Designing a minibinder against a DUF3293 protein

The target is a DUF3293 domain-containing protein from Propionivibrio.

Target sequence: MKTNVLDASFRATSYQVETSDGVFRLRIGEMHPEFDNFLRRLELSCWGVITAYNPGRVLREEDNAERQIRLLERIEELGWPHFPACNIADDDLWPVEPGYLLLQVREMAVCHLAAEFDQSACVCGDTGAAPRLVWI

Starting binder sequence: LFSKQFEGLSKEEKLREAEKFFKIKVKIYREDGERKGDEKLAEKQIEEARRNYERAMKEIEEE

Structure prediction before any mutation:
């Protein structure tokens, strides 16, 4: 469920992605030229960032780790290229949430997977455009 | 889940997208393997991508 507080929280977060061209910190609504260069170099058209951590509530680390293992298993079953990622909130009271950068996966598919893990939103992008927040 | 990316496309468009997706995966896995120095992982990922591509082509042709 979208709320103004939750929307602000997602926007006050850096989405760090760890690619073959290096580590980039992405922000919703902000172009990242080096990440865009990476996308263009590999001829990618779309991408997403997803986590299985803390689905609408804070869970114990053990439960979150199990969810993340299942997420990776699903990504591998789907055959989607991916790199490690993590969500780093500006507010350091919120724990860092590991996740995955998904490459060449359209918004609808990213959202469908995020919904399987009860996430409220995910981050998606198209090459040449800034990252966007997508509500599920 | 995978098929939802191609929903609404013609058979010919689906075949073209499946081939494109496979080529992109090969490029990504090859590069990542070189960076990590893990050629065995790259070969495994590429072989799985090839099998998935062949399966996708068969399924699309059977539509």
């Amino acid at each position: 469920m979208k709320t103004n507080v939750l929307d602000a929280s997602f926007r006050a977060t850096s989405y760090q992605v760890e690619t073959s061209d290096g580590v980039f910190r992405l922000r919703i609504g902000e172009m990242h030229p080096e990440f865009d260069n990476f996308l263009r170099r590999l001829e990618l058209s779309c991408w997403g960032v997803i986590t299985a951590y803390n689905p609408g509530r804070v869970l114990r680390e053990e439960d979150n780790a199990e969810r993340q293992i299942r997420l990776l298993e699903r990504i591998e079953e789907l055959g989607w290229p991916h790199f490690p990622a993590c969500n780093i909130a500006d507010d350091d009271l919120w724990p860092v949430e590991p996740g995955y950068l998904l490459l060449q996966v359209r918004e609808m598919a990213v959202c469908h997977l995020a919904a399987e893990f009860d996430q409220s939103a995910c981050v998606c992008g198209d090459t040449g455009a800034a990252p966007r927040l997508v509500w599920i | 889940l995978f098929s939802k990316q191609f929903e609404g496309l013609s058979k010919e468009e689906k075949l073209r997208e499946a081939e494109k997706f496979f080529k992109i995966k090969v490029k990504i896995y090859r590069e990542d393997g070189e960076r990590k120095g893990d050629e065995k992982l790259a070969e495994k990922q590429i072989e799985e991508a090839r099998r998935n591509y062949e399966r996708a082509m068969k399924e699309i042709e059977e539509e």

Every structure and every effect described here comes from computation, not measurement.

The starting binder serves as the reference until a candidate improves on it. The first candidate carries Glu7→Arg, reversing the charge of a binder loop residue that has no lasting contact with the target. The mutation is predicted to be tolerated, with no real gain, so it is not kept. Arginine finds no steady partner either, which probably explains why the charge matters little.

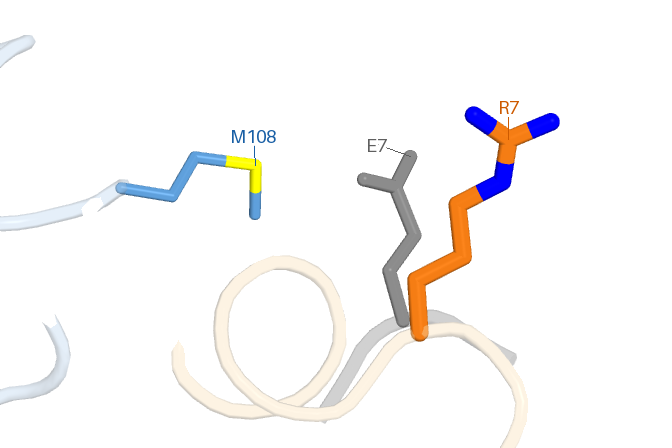
Glu7→Arg near target Met108, with the old side chain in gray, the new one in orange and the target in blue. In every panel, a dashed line is a polar contact in that particular model; the text follows the consensus of the predictions, so the two can differ.

Ser3→Asp alters another loop residue that makes no stable contact. This is predicted to be advantageous, and the candidate becomes the reference. Asp3 does not settle against the target, although binder Phe21 now meets target Trp80. The benefit may be indirect, perhaps through the shape of the loop.

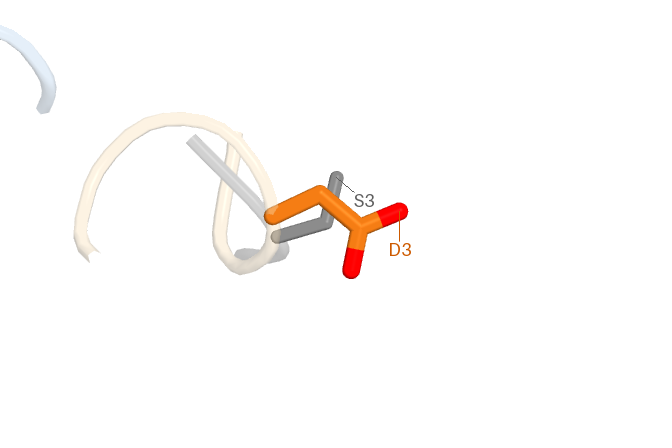
Ser3→Asp, with no target residue near enough to draw.

In the same loop, Phe6→Leu replaces a ring that only grazes target Arg106. The mutation is predicted to be damaging and is dropped. Leu6 has no steady contact, and its neighbours rearrange: binder Leu1 leaves target Leu78, while binder Lys4 reaches target Ala109. The ring may help position the loop.

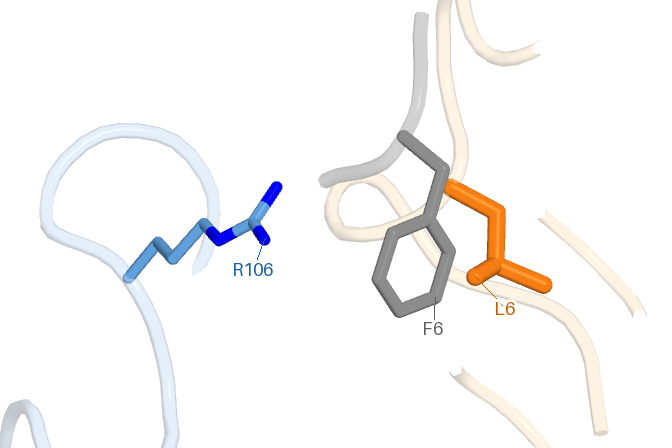
Phe6→Leu beside target Arg106.

Lys4→Pro removes a flexible side chain lying against target Met108 and His112. The predicted effect is advantageous, so Pro4 joins Asp3 in the reference. Proline rests against target Trp80, Ala109 and His112, and binder Asp3 now packs against Trp80 and hydrogen-bonds to it. Because proline restricts the backbone, it plausibly holds the loop in a shape that suits this patch, outweighing a lost salt bridge between binder Glu17 and target Arg106.

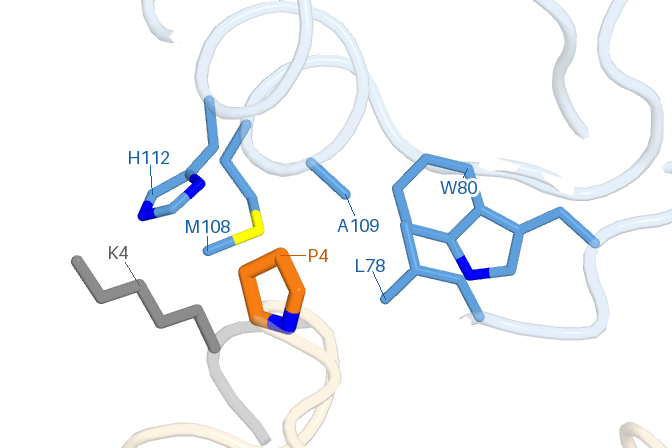
Lys4→Pro among target Leu78, Trp80, Met108, Ala109 and His112.

Next, Gln5→Asn shortens a loop side chain by one carbon. The glutamine lies against target Val105 and Ala109 and forms backbone-mediated hydrogen bonds with target Arg106. The change is predicted to be severely damaging, and Gln5 stays. Asparagine retains those partners and even adds target Trp80 and Gln104, but binder Ile28 loses target Leu44 and binder Arg35 loses its salt bridge to target Asp21. Perhaps the shorter residue makes its contacts at the expense of the first helix's fit.

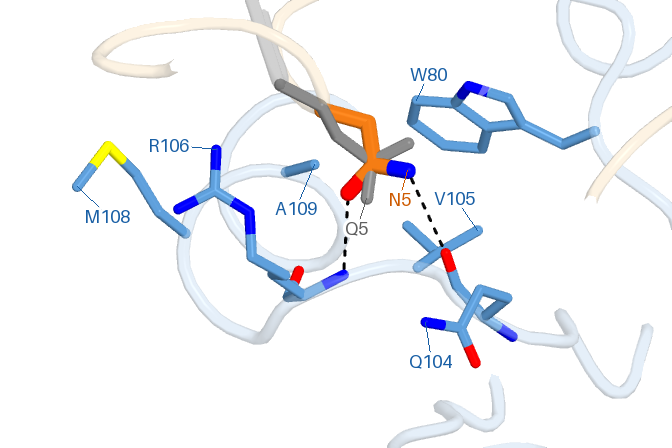
Gln5→Asn with target Trp80, Gln104, Val105, Arg106 and Ala109.

On the binder's first helix, Asp32→Glu lengthens an acidic residue that rests on target Phe83. This candidate is rejected, as the mutation is predicted to be strongly damaging. Glu32 still meets Phe83, but binder Ile28 and Glu31 lose their packing against target Leu44 and Leu42, respectively. A likely reading is that the extra length cannot fit without disturbing the helix's placement.

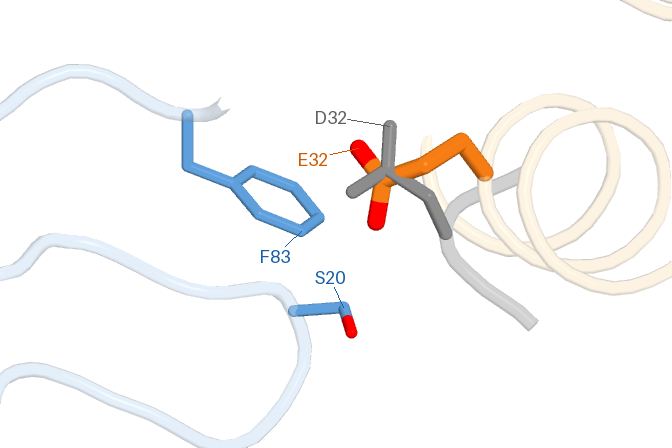
Asp32→Glu next to target Ser20 and Phe83.

One candidate combines Ile24→Thr and Glu31→Gly on that helix. Ile24 touches target Gln104, while Glu31 forms a salt bridge with target Arg41 and leans on target Leu42. Together the mutations are predicted to be damaging, and neither is kept. Thr24 still reaches Gln104, whereas Gly31 merely brushes target Ser20. Losing the salt bridge and placing glycine in a helix could both cost something, but the threonine's share cannot be separated out.

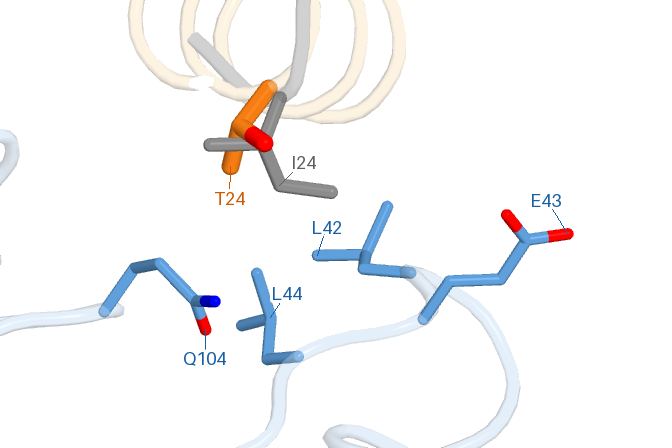
Ile24→Thr with target Leu42, Glu43, Leu44 and Gln104.

Tyr29→Leu changes a first-helix residue in only glancing contact with target Pro81. It is predicted to be highly damaging, so the tyrosine remains. Leu29 has no stable contact, and packing is lost elsewhere, including binder Asp3 against target Trp80 and binder Ile28 against target Leu44. The tyrosine's own contact hardly explains so large an effect; its flat, polar ring may support the binder's shape.

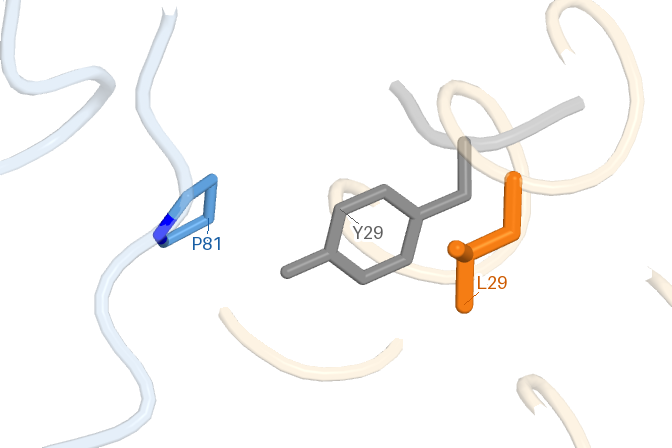
Tyr29→Leu beside target Pro81.

Asp32→Ser puts a small, neutral residue in place of the aspartate on target Phe83. The prediction is that this is tolerated, and the reference is unchanged. Ser32 only skims target Ser20 and Phe83, while binder Tyr29 and Lys36 settle against target Pro81 and Ser20, respectively. The negative charge appears dispensable when the side chain stays small and polar.

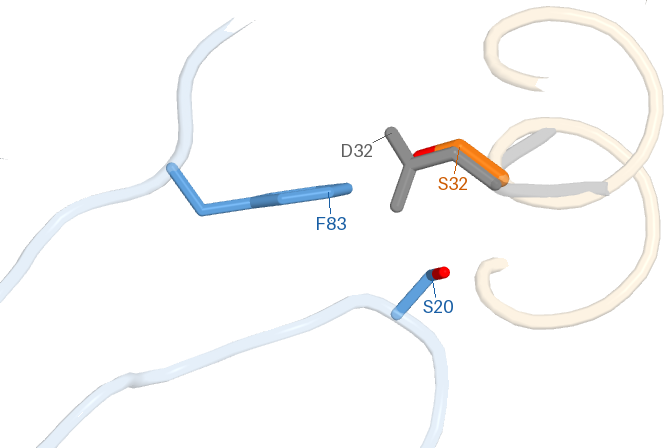
Asp32→Ser near target Ser20 and Phe83.

With Gln5→Ser, a short hydroxyl side chain replaces the glutamine that engages target Val105, Arg106 and Ala109. The predicted result is severely damaging, and the candidate is discarded. Ser5 makes a hydrogen bond to Arg106 but provides none of the packing, and binder Asp3 and Pro4 both let go of target Trp80. Glutamine's reach seems to help anchor the surrounding loop.

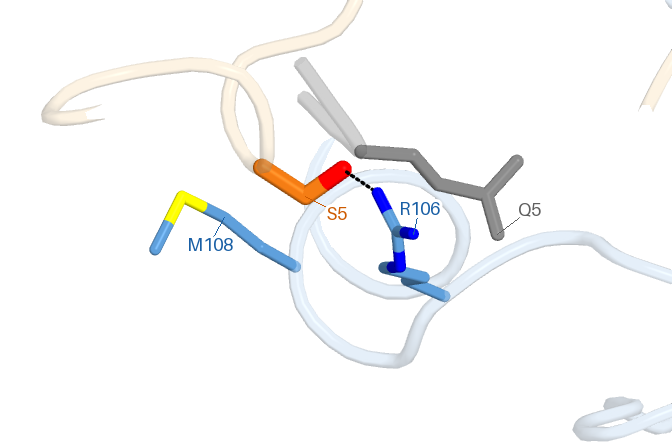
Gln5→Ser near target Arg106 and Met108, with the old binder laid onto the new pose.

Phe21→Ala and Arg35→Tyr come together on the first helix. Phe21 sits against target Trp80, Pro81 and Gln104. Arg35 touches target Ser20 and pairs with target Asp21, though it lies near the like charge of target Arg41. The combination is predicted to be strongly damaging and is set aside. Neither new residue holds a contact, so aromatic packing and a salt bridge vanish at once. Either loss, or both, could be responsible.

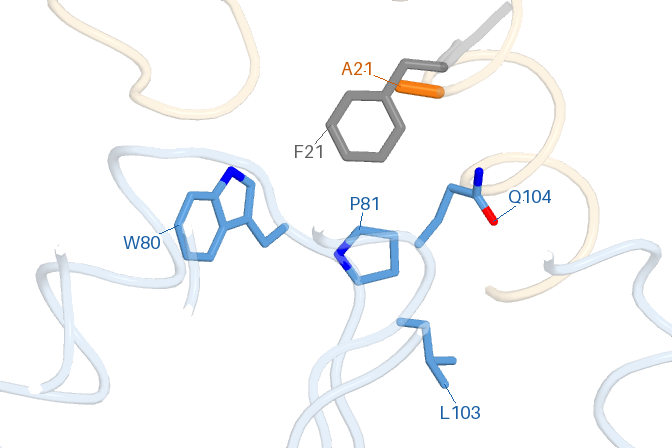
Phe21→Ala with target Trp80, Pro81, Leu103 and Gln104.

Back in the loop, Phe2→Tyr accompanies Pro4→Lys. Phe2 lightly touches target Leu78, and Pro4 packs against target Trp80, Ala109 and His112. This pair is predicted to be damaging, and the reference stands. Tyr2 behaves much like phenylalanine, but Lys4 only grazes His112, and binder Asp3 stops packing against Trp80. Since proline alone was favored over lysine earlier, its removal is the likelier cause.

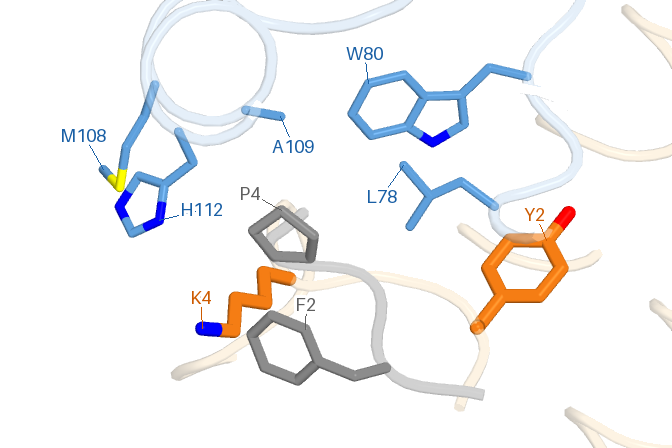
Pro4→Lys and Phe2→Tyr with target Leu78, Trp80, Met108, Ala109 and His112.

Gln5→Glu swaps an amide for an acid of similar size at the position touching target Val105, Arg106 and Ala109. Predicted to be damaging, it is not carried forward. Glu5 gains a salt bridge to Arg106, but the binder shifts, and its Asp3 and Pro4 lose target Trp80. Unlike the amide, a carboxylate cannot donate a hydrogen bond to the target's backbone, and the new charge pair may draw the loop out of place.

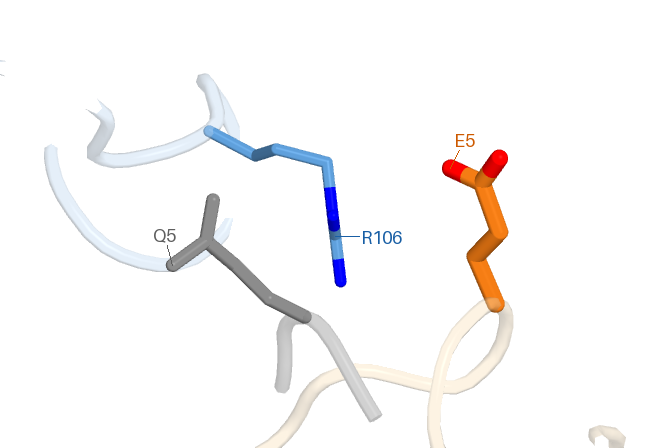
Gln5→Glu beside target Arg106, with the old binder superimposed on the new pose.

Asp32→Ile offers target Phe83 a branched hydrophobic neighbour in place of the aspartate it touches. The mutation is predicted to be highly damaging, so Asp32 stays. Ile32 does pack against the ring, but as with glutamate, binder Ile28 and Glu31 lose target Leu44 and Leu42. That two chemically different residues cause similar losses, while serine is tolerated, points to limited room.

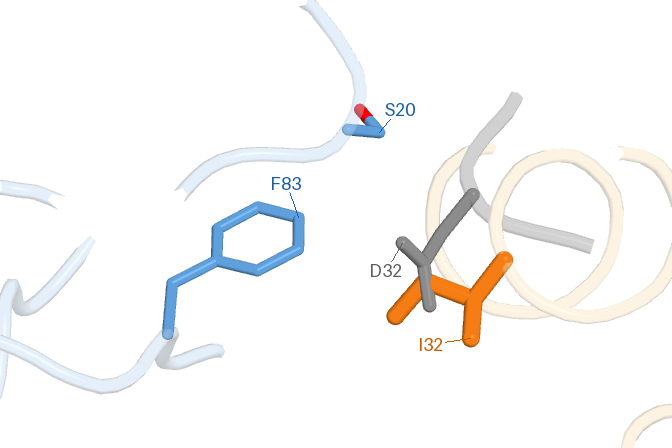
Asp32→Ile alongside target Ser20 and Phe83.

Another candidate pairs Glu31→Tyr with Asn52→His. Glu31 contacts target Arg41 and Leu42, while Asn52, on the binder's second helix, has no steady target partner. The pair is predicted to be advantageous, and both mutations enter the reference. Tyr31 gives up the salt bridge but nestles among target Ser20, Asp21, Phe38, Arg41 and Leu42, hydrogen-bonding to Asp21. His52 lies against target Leu78 and Gly79 and hydrogen-bonds to the backbone of target Glu77 and Leu78. Each ring combines a broad surface with polar atoms, which probably suits these mixed patches, but neither mutation is tested alone.

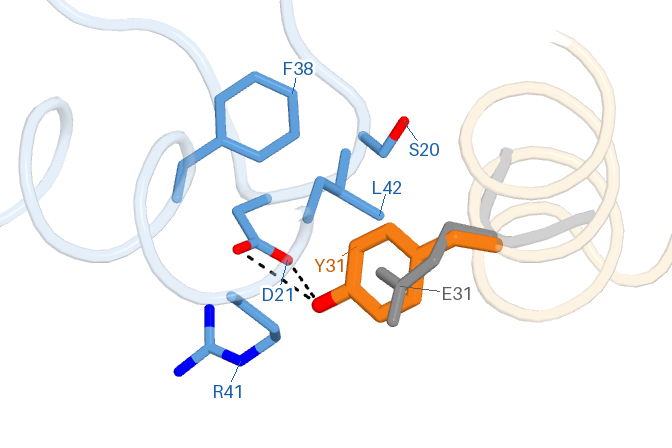
Glu31→Tyr among target Ser20, Asp21, Phe38, Arg41 and Leu42.

At the binder's amino terminus, Leu1→Asn is combined with Phe2→Tyr. Leu1 has no lasting contact in this reference, and Phe2 just brushes target Leu78. The two are predicted to be tolerated but bring no gain and are not adopted. Asn1 stays free and Tyr2 keeps the same faint contact, suggesting that the tip of the chain contributes little.

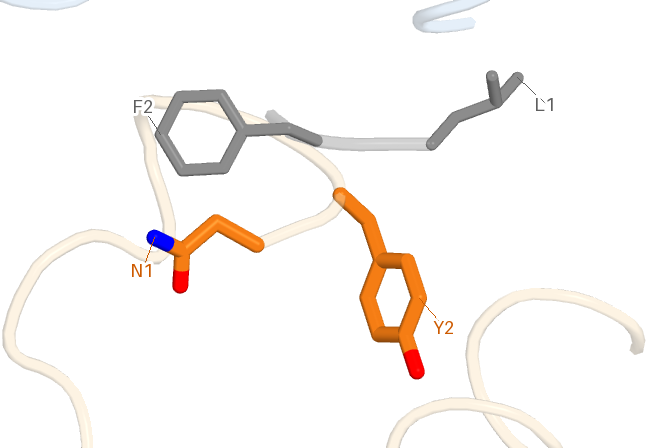
Leu1→Asn and Phe2→Tyr, with the old binder laid onto the new pose and no target residue near enough to draw.

Asp3→Phe replaces a residue that by now packs against target Leu78 and Trp80 and hydrogen-bonds to the latter. The effect is predicted to be damaging, and aspartate is retained. Phe3 makes only marginal contact with those residues, while binder Pro4 loses Trp80 and binder Gln5 loses target Val105. Even beside hydrophobic residues, a compact hydrogen-bond acceptor apparently seats the loop better than a large nonpolar ring.

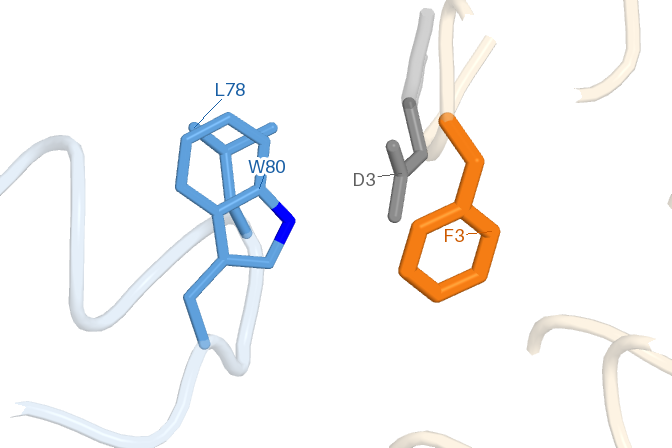
Asp3→Phe next to target Leu78 and Trp80.

Phe21→Tyr adds a hydroxyl to the ring lying on target Trp80, Pro81 and Gln104. It is predicted to be tolerated, leaving the reference as it is. Tyr21 preserves the packing and adds a hydrogen bond to the backbone of Gln104, while binder Asp3 loses target Leu78. The new bond may do no more than repay the cost of taking the hydroxyl out of water.

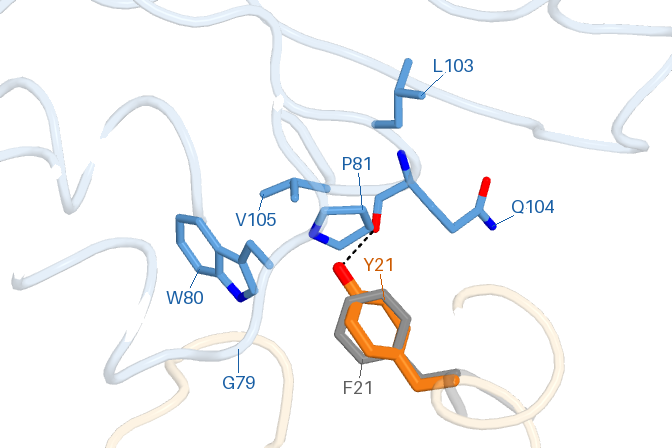
Phe21→Tyr with target Gly79, Trp80, Pro81, Leu103, Gln104 and Val105.

Tyr29→His puts a smaller ring where tyrosine skims target Pro81. The predicted effect is neutral, so Tyr29 is kept. Like leucine at this position, His29 has no steady target contact, so direct contacts do not explain why the two fare so differently. A flat, polar ring may be what the binder needs here.

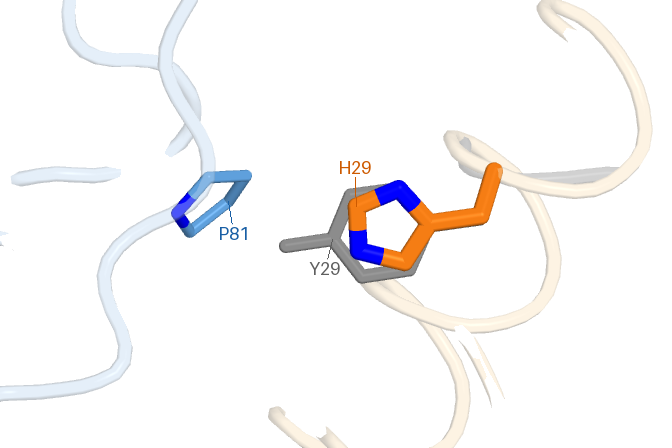
Tyr29→His beside target Pro81.

The best design overall carries Ser3→Asp, Lys4→Pro, Glu31→Tyr and Asn52→His. Together they are predicted to be strongly advantageous over the start, and the interface is modelled with confidence.

Final binder sequence: LFDPQFEGLSKEEKLREAEKFFKIKVKIYRYDGERKGDEKLAEKQIEEARRHYERAMKEIEEE

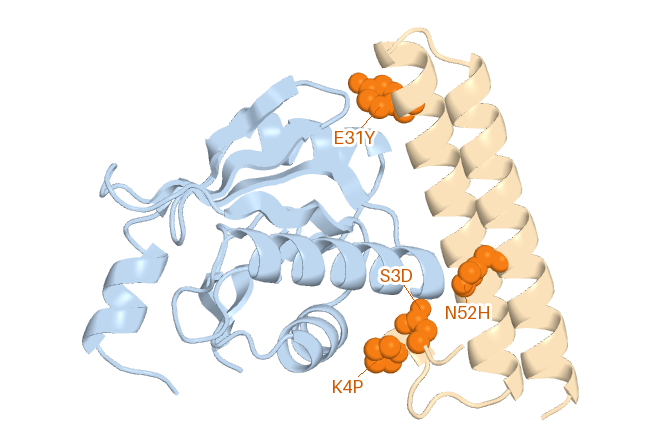
The whole final complex, with the target in pale blue, the binder in pale orange and the side chains that differ from the start as orange spheres.

Against this target, the predictions favor a binder loop with a compact hydrogen-bond acceptor at position 3 and proline at 4, both facing target Trp80. They favor glutamine at 5, packed against target Val105 and Ala109 and bonded to target Arg106, with phenylalanine retained at 6.

On the binder's first helix, they favor an aromatic ring at 21 over target Trp80 and Pro81, a polar ring at 29, and a small polar residue at 32 beside target Phe83. Tyrosine at 31 and histidine at 52 on the second helix are favored as a pair, adding both packing and hydrogen bonds. The modelled interface also includes binder Ile28 against target Leu44, Pro81, Phe83 and Leu103, binder Ile24 against target Gln104, binder Lys25 bonded to target Gly79, and salt bridges from binder Lys27 and Arg35 to target Glu43 and Asp21, although none of these binder residues is varied alone.

The predictions disfavor a bulky nonpolar ring at binder position 3, shorter or acidic residues at 5, leucine at 6 or 29, and larger side chains at 32. They also disfavor the paired mutations that strip the side chain from 21 or 31. Across the interface, a new contact tends to be favored only when the existing ones stay in place.